The target is the excreted virulence factor EspC (type VII ESX diderm) from Glycomyces.

Target sequence: MVVKIETDSIREGAQQLDAATEMVQGLFDQFKSSVEGLSDSFGGDMIGSLLDLAHQCCMEAIIECITTNIEDLGDYANSLRQIADDHDANDSEIERIFQRILAELGK

Starting minibinder sequence: SSELEKKLIEINETADKIKETLYEIKDIIKKNDVKNKEKLLEIASLSIDLLEKMQKINEEIIKKL

Co-folded model of the target and the binder:
Amino acid sequence: MVVKIETDSIREGAQQLDAATEMVQGLFDQFKSSVEGLSDSFGGDMIGSLLDLAHQCCMEAIIECITTNIEDLGDYANSLRQIADDHDANDSEIERIFQRILAELGK
Amino acid sequence: SSELEKKLIEINETADKIKETLYEIKDIIKKNDVKNKEKLLEIASLSIDLLEKMQKINEEIIKKL
Repeated sequence: MVVKIETDSIREGAQQLDAATEMVQGLFDQFKSSVEGLSDSFGGDMIGSLLDLAHQCCMEAIIECITTNIEDLGDYANSLRQIADDHDANDSEIERIFQRILAELGK
Repeated sequence: SSELEKKLIEINETADKIKETLYEIKDIIKKNDVKNKEKLLEIASLSIDLLEKMQKINEEIIKKL
């Protein structure tokens, strides 16, 4: 019982991280849609070309930052699920051993 | 959880640096007669807003760790 409550709390944590990941993904999707509708160039002169390059570098940095955020949240959520799964496997093994001991004592 | 906290702090610090660059880009746009000034200022503002919202989500996760 106590062990099951800890496992449920761990899985709940993983679900909360999935929700946060989905929120970040949704914000990113909305951002991409909004920027796509507004995209244009700064101009064809030297200042405009420098601003286009700086803007492209910032977009690449933003994409990498958000993608890394999403990957890290997902990886940690999967690690929490693995911990919970491992814990359940151990509990099942302990329960089998305990039932075996009870069967031997009843003889 | 210490590992995730460290990664989220690093992501938020990177977001701060990107926002600093975006503020500099906005200043350049404002000081110069650039084509499509209003659209480009809006893109920079949307980018800053995205990063701030992402940072808030990460801060809330860090509080729970």

All structures and binding effects described here are computed, not measured.

Against the parent sequence, M54L is predicted to leave a much poorer binder. Met54, on the binder's second helix, rests against Cys65, Ile66 and Asn69 of the target, whereas the mutant cannot be placed with confidence. Leucine is also hydrophobic, so this site may depend on methionine's longer, unbranched shape.

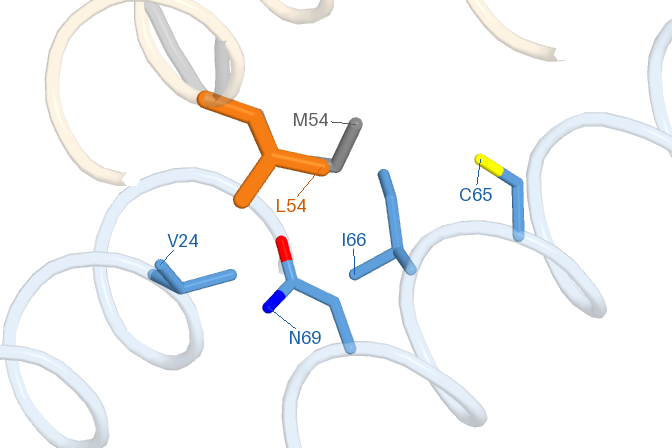
M54L overlaid on the parent's pose near target Val24, Cys65, Ile66 and Asn69, with the old side chain gray, the new one orange and target residues blue. In every panel, a dashed line is a polar contact in that particular model; the text goes by what most predictions agree on, which may be fewer bonds.

All told, the L50V mutant is expected to bind more weakly. Leu50, on the binder's second helix, reaches a hydrophobic cluster of target Leu27, Phe28, Phe31 and Ile66. Valine keeps only Phe31, probably because it is too short to fill the space. Binder Ser47 also loses target Phe31, and binder Met54 loses target Cys65.

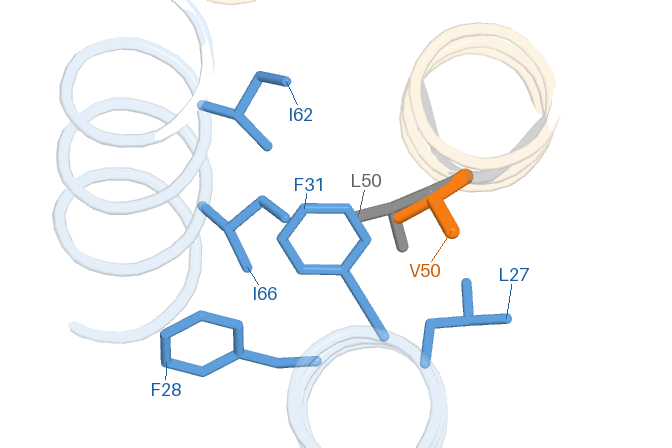
L50V with target Leu27, Phe28, Phe31, Ile62 and Ile66.

The modelled interface after N58R is plausibly far less stable. Asn58, on the binder's second helix, hydrogen bonds to target Asn69; with arginine, no reliable arrangement emerges. A long, charged side chain may be unable to reproduce that short polar link.

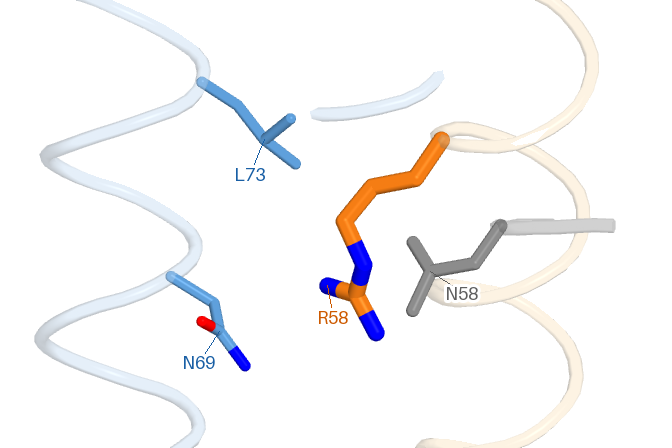
N58R with target Asn69 and Leu73.

Compared with the parent sequence, L8Y is predicted to give a poorer binder. Leu8, on the binder's first helix, lies against target Leu73. The mutant docks differently, with tyrosine meeting target Leu38, which suggests that the original site does not accommodate the larger ring.

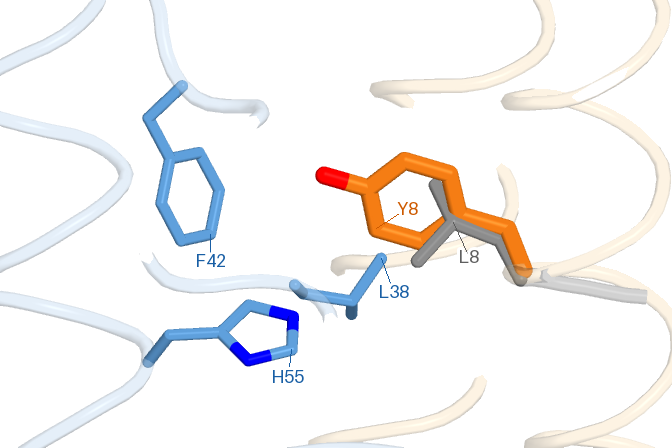
L8Y with target Leu38, Phe42 and His55, the parent overlaid on the mutant's pose.

Overall, the I18E mutant is computed to bind more weakly. Ile18, on the binder's first helix, touches target Ala61 and Ile62, and so does glutamate. The contacts alone do not explain the loss, though placing a charge against nonpolar side chains probably costs favorable interactions with water.

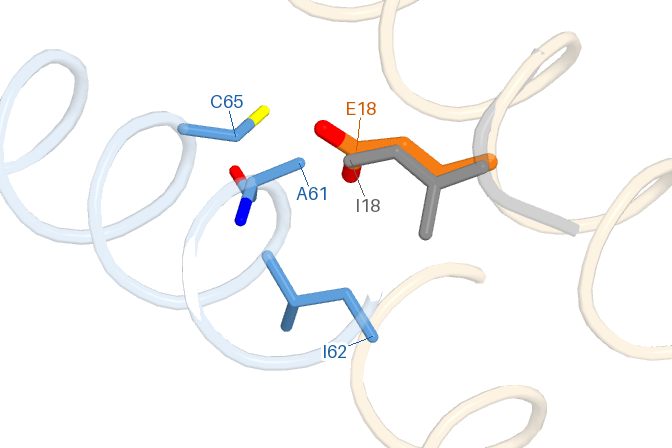
I18E with target Ala61, Ile62 and Cys65.

After L22I, the predicted interface is much less stable. Leu22, on the binder's first helix, sits against target Cys58. The mutant adopts another orientation, in which isoleucine only grazes target Val24. The two side chains are isomers, so the difficulty may lie in branching closer to the backbone.

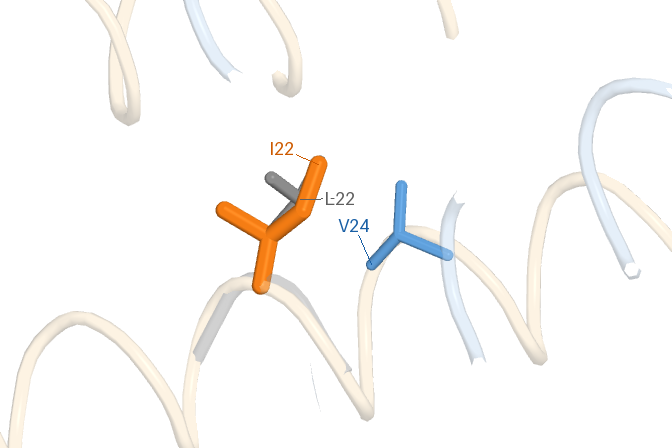
L22I with target Val24, the parent overlaid on the mutant's pose.

T14L is predicted to make a poorer binder than the parent sequence. Thr14, on the binder's first helix, contacts target Cys65, while leucine meets target Gln30 and Phe31 in a different binding mode. The extra bulk may not fit where threonine sits.

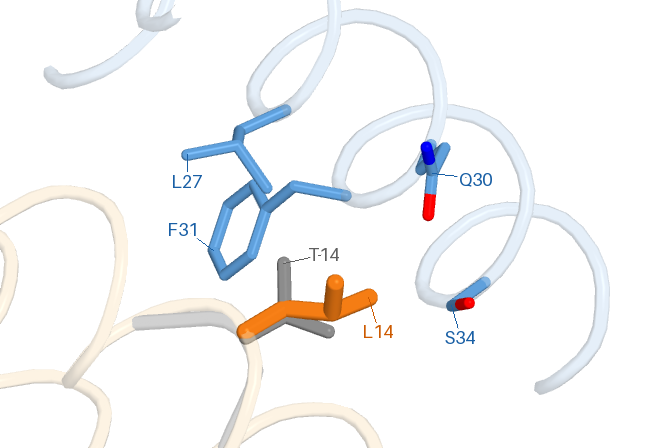
T14L with target Leu27, Gln30, Phe31 and Ser34, the parent overlaid on the mutant's pose.

On the whole, the L46H mutant is expected to bind far more weakly. Leu46, on the binder's second helix, leans on target Phe31; histidine instead meets target Cys65 as the binder shifts. Binder Ile25, Val34 and Glu42 lose target Ala54, Leu51 and Leu38, respectively. A polar ring seems a poor match for this hydrophobic surface.

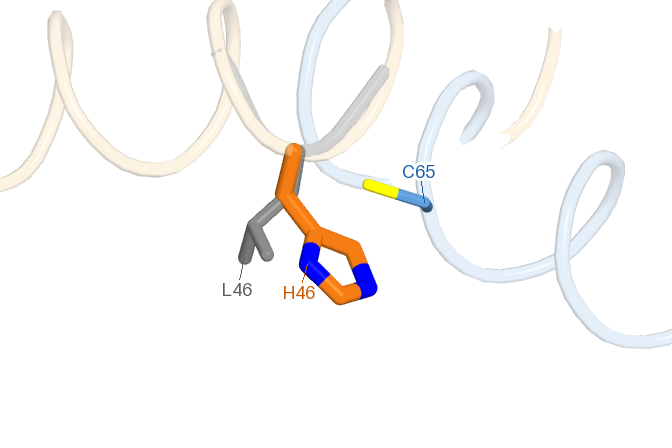
L46H with target Cys65, the parent overlaid on the mutant's pose.

The computed interface after S47A is plausibly much less stable. Ser47, on the binder's second helix, touches target Phe31, and the mutant has no dependable placement. That contact hardly explains so large an effect, although the hydroxyl that alanine lacks may matter.

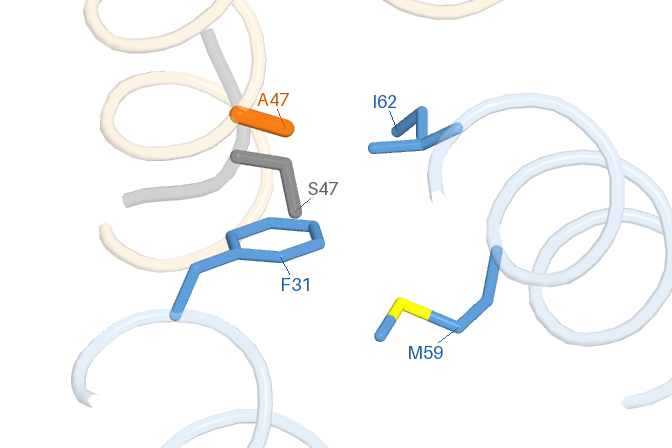
S47A with target Phe31, Met59 and Ile62.

Against the parent sequence, L4R is predicted to leave a far poorer binder. Leu4, early in the binder's first helix, rests on target Tyr76. With arginine, the binder's position becomes uncertain, suggesting that this site prefers a compact, nonpolar side chain.

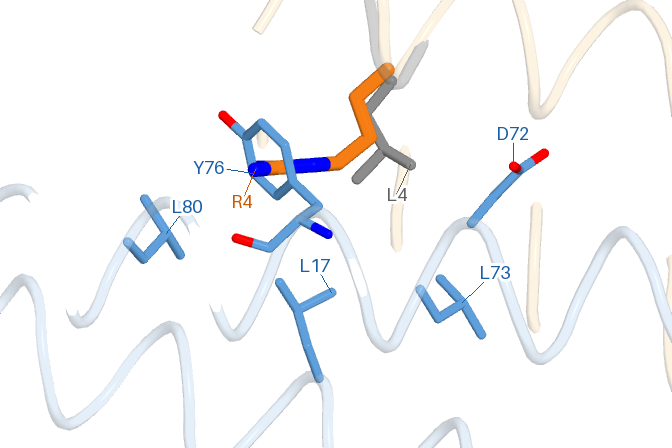
L4R overlaid on the parent's pose near target Leu17, Asp72, Leu73, Tyr76 and Leu80.

All told, the N36R mutant is modelled as binding much more weakly. Asn36, in the loop between the binder's helices, touches target Asp40 and hydrogen bonds to the backbone of target Ser41. Arginine could in principle pair with the aspartate, yet no convincing complex results. Asparagine's hydrogen-bond geometry may count for more here than complementary charge.

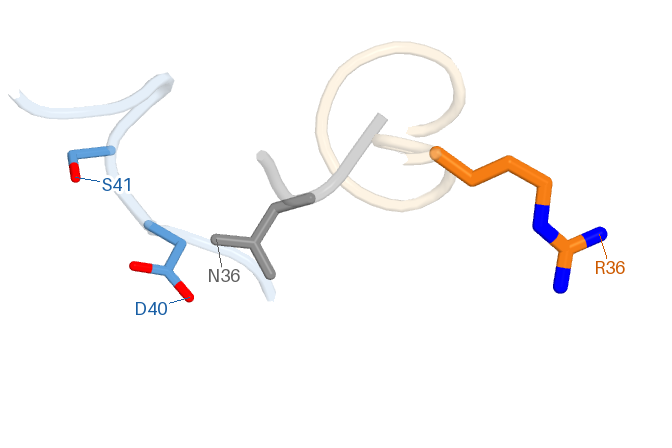
N36R overlaid on the parent's pose near target Asp40 and Ser41.

The modelled interface after L40K is plausibly more stable. Leu40, near the start of the binder's second helix, contacts Phe42 in a target loop. Lysine instead hydrogen bonds to the backbone of target Ser41 and forms a salt bridge with target Asp52. Nearby, binder Val34 trades target Leu51 for Gly48, and binder Lys35 gains a backbone hydrogen bond to target Asp45. A flexible, positive side chain appears to suit this acidic region and its accessible backbone. L40K is carried forward into the parent sequence.

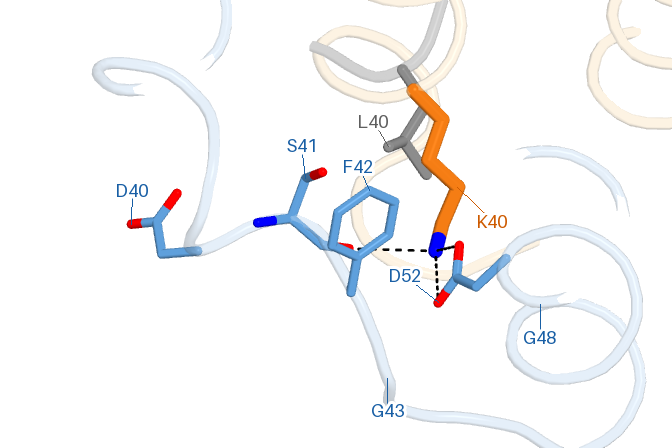
L40K with target Asp40, Ser41, Phe42, Gly43, Gly48 and Asp52.

Relative to this new parent sequence, M54Q is predicted to give a much poorer binder. Glutamine keeps methionine's contacts with target Ile66 and Asn69 but loses Cys65. Binder Leu4 also parts from target Asp72, and binder Val34 from target Ile47 and Gly48. Together with M54L, this suggests that the position needs both flexible reach and nonpolar character.

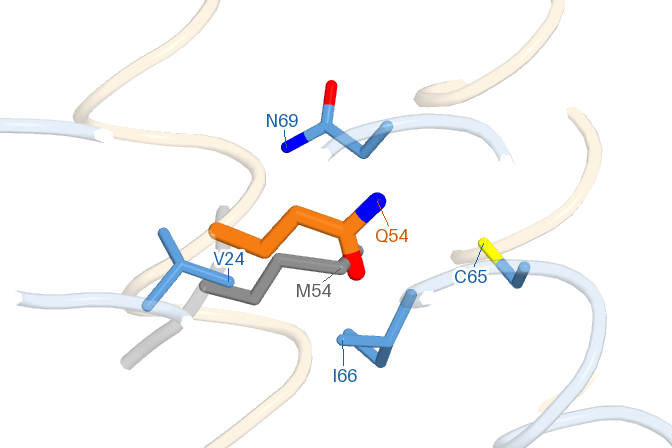
M54Q with target Val24, Cys65, Ile66 and Asn69.

Overall, the I18Y mutant is expected to bind far more weakly. Binder Ile18 fits against target Ala61 and Ile62, but the tyrosine version cannot be docked reliably. Considered alongside I18E, this points to a site suited to a medium-sized aliphatic side chain.

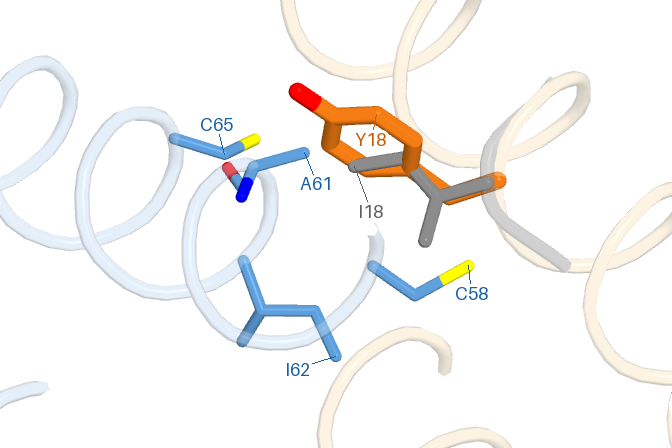
I18Y overlaid on the parent's pose near target Cys58, Ala61, Ile62 and Cys65.

After K39W, the predicted interface is far less stable. Lys39, on the binder's second helix, lies along target Leu38 and Ser41 and forms a salt bridge with target Asp40. Tryptophan meets target Asp72 in a displaced complex. Binder Met54 gains target Ile62, but binder Lys7, Leu8 and Ile11 lose target Asp72, Leu73 and Thr68, respectively. Both the missing charge and the added bulk may contribute.

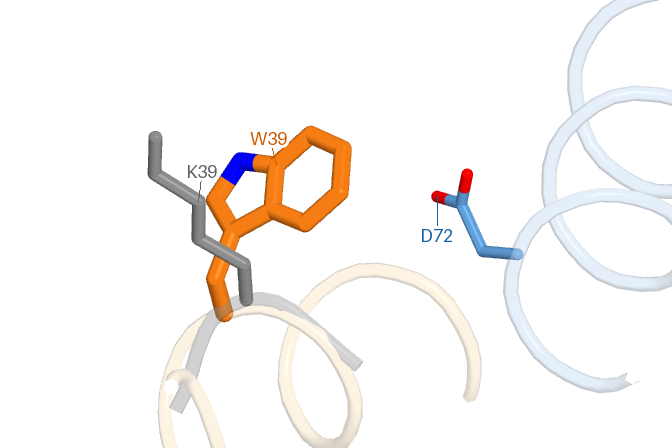
K39W with target Asp72, the parent overlaid on the mutant's pose.

Against the parent sequence, L4I is predicted to leave binding essentially unchanged. Both side chains touch target Asp72 and Tyr76. In contrast to arginine, isoleucine preserves size and hydrophobicity, which seems sufficient here. The parent sequence keeps Leu4.

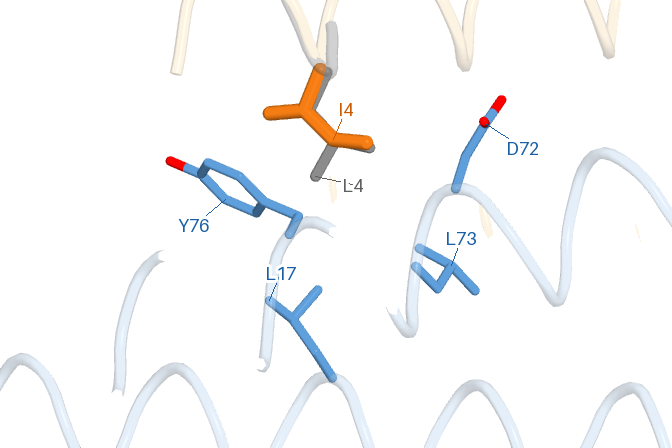
L4I with target Leu17, Asp72, Leu73 and Tyr76.

All told, the L50F mutant is computed to bind more strongly. Phenylalanine retains leucine's contacts with target Leu27, Phe28, Phe31 and Ile66 and extends to Ile62. Binder Ser47 gains a hydrogen bond to target His55, while binder Lys40 adds one to the backbone of target Gly43 and touches Gly48. Binder Met54, however, gives up target Ile66 and Asn69. The trend from valine through leucine to phenylalanine suggests that this partly aromatic pocket rewards fuller occupation. The substitution is kept.

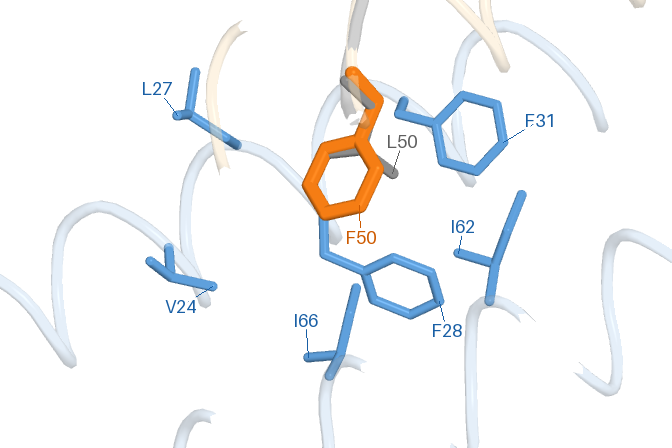
L50F with target Val24, Leu27, Phe28, Phe31, Ile62 and Ile66.

The best design is L40K/L50F, which has a confidently modelled interface and is predicted to bind far better than the starting minibinder.

Its sequence: SSELEKKLIEINETADKIKETLYEIKDIIKKNDVKNKEKKLEIASLSIDFLEKMQKINEEIIKKL

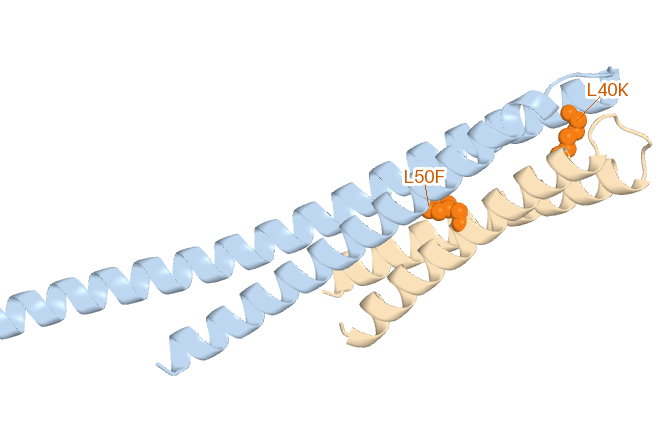
The whole L40K/L50F complex, with the target pale blue, the binder pale orange and the substituted side chains as orange spheres.

For this target, the predictions favor two helices presenting a closely fitted hydrophobic face. At its center, binder position 50 does best with phenylalanine, set among target Leu27, Phe28, Phe31, Ile62 and Ile66. Around it, the favored binder residues are methionine at 54, isoleucine at 18 and leucine at 8, 22 and 46, while position 4 accepts either leucine or isoleucine.

The predictions also favor specific polar partners. Binder Lys39 and Lys40 pair with target Asp40 and Asp52, respectively, and binder Asn36 and Lys40 hydrogen bond to the target's backbone. Short polar side chains suit binder positions 47 and 58, where serine meets target His55 and asparagine meets target Asn69.

The binder substitutions to avoid, by these predictions, are those that shrink position 50, add bulk at 8, 14 or 18, bring charge or polarity to 4, 18, 46 or 54, or replace the polar side chains at 36, 39 and 58 with larger ones. Even conservative substitutions deserve caution, since L22I, S47A and M54L each carry a large predicted cost.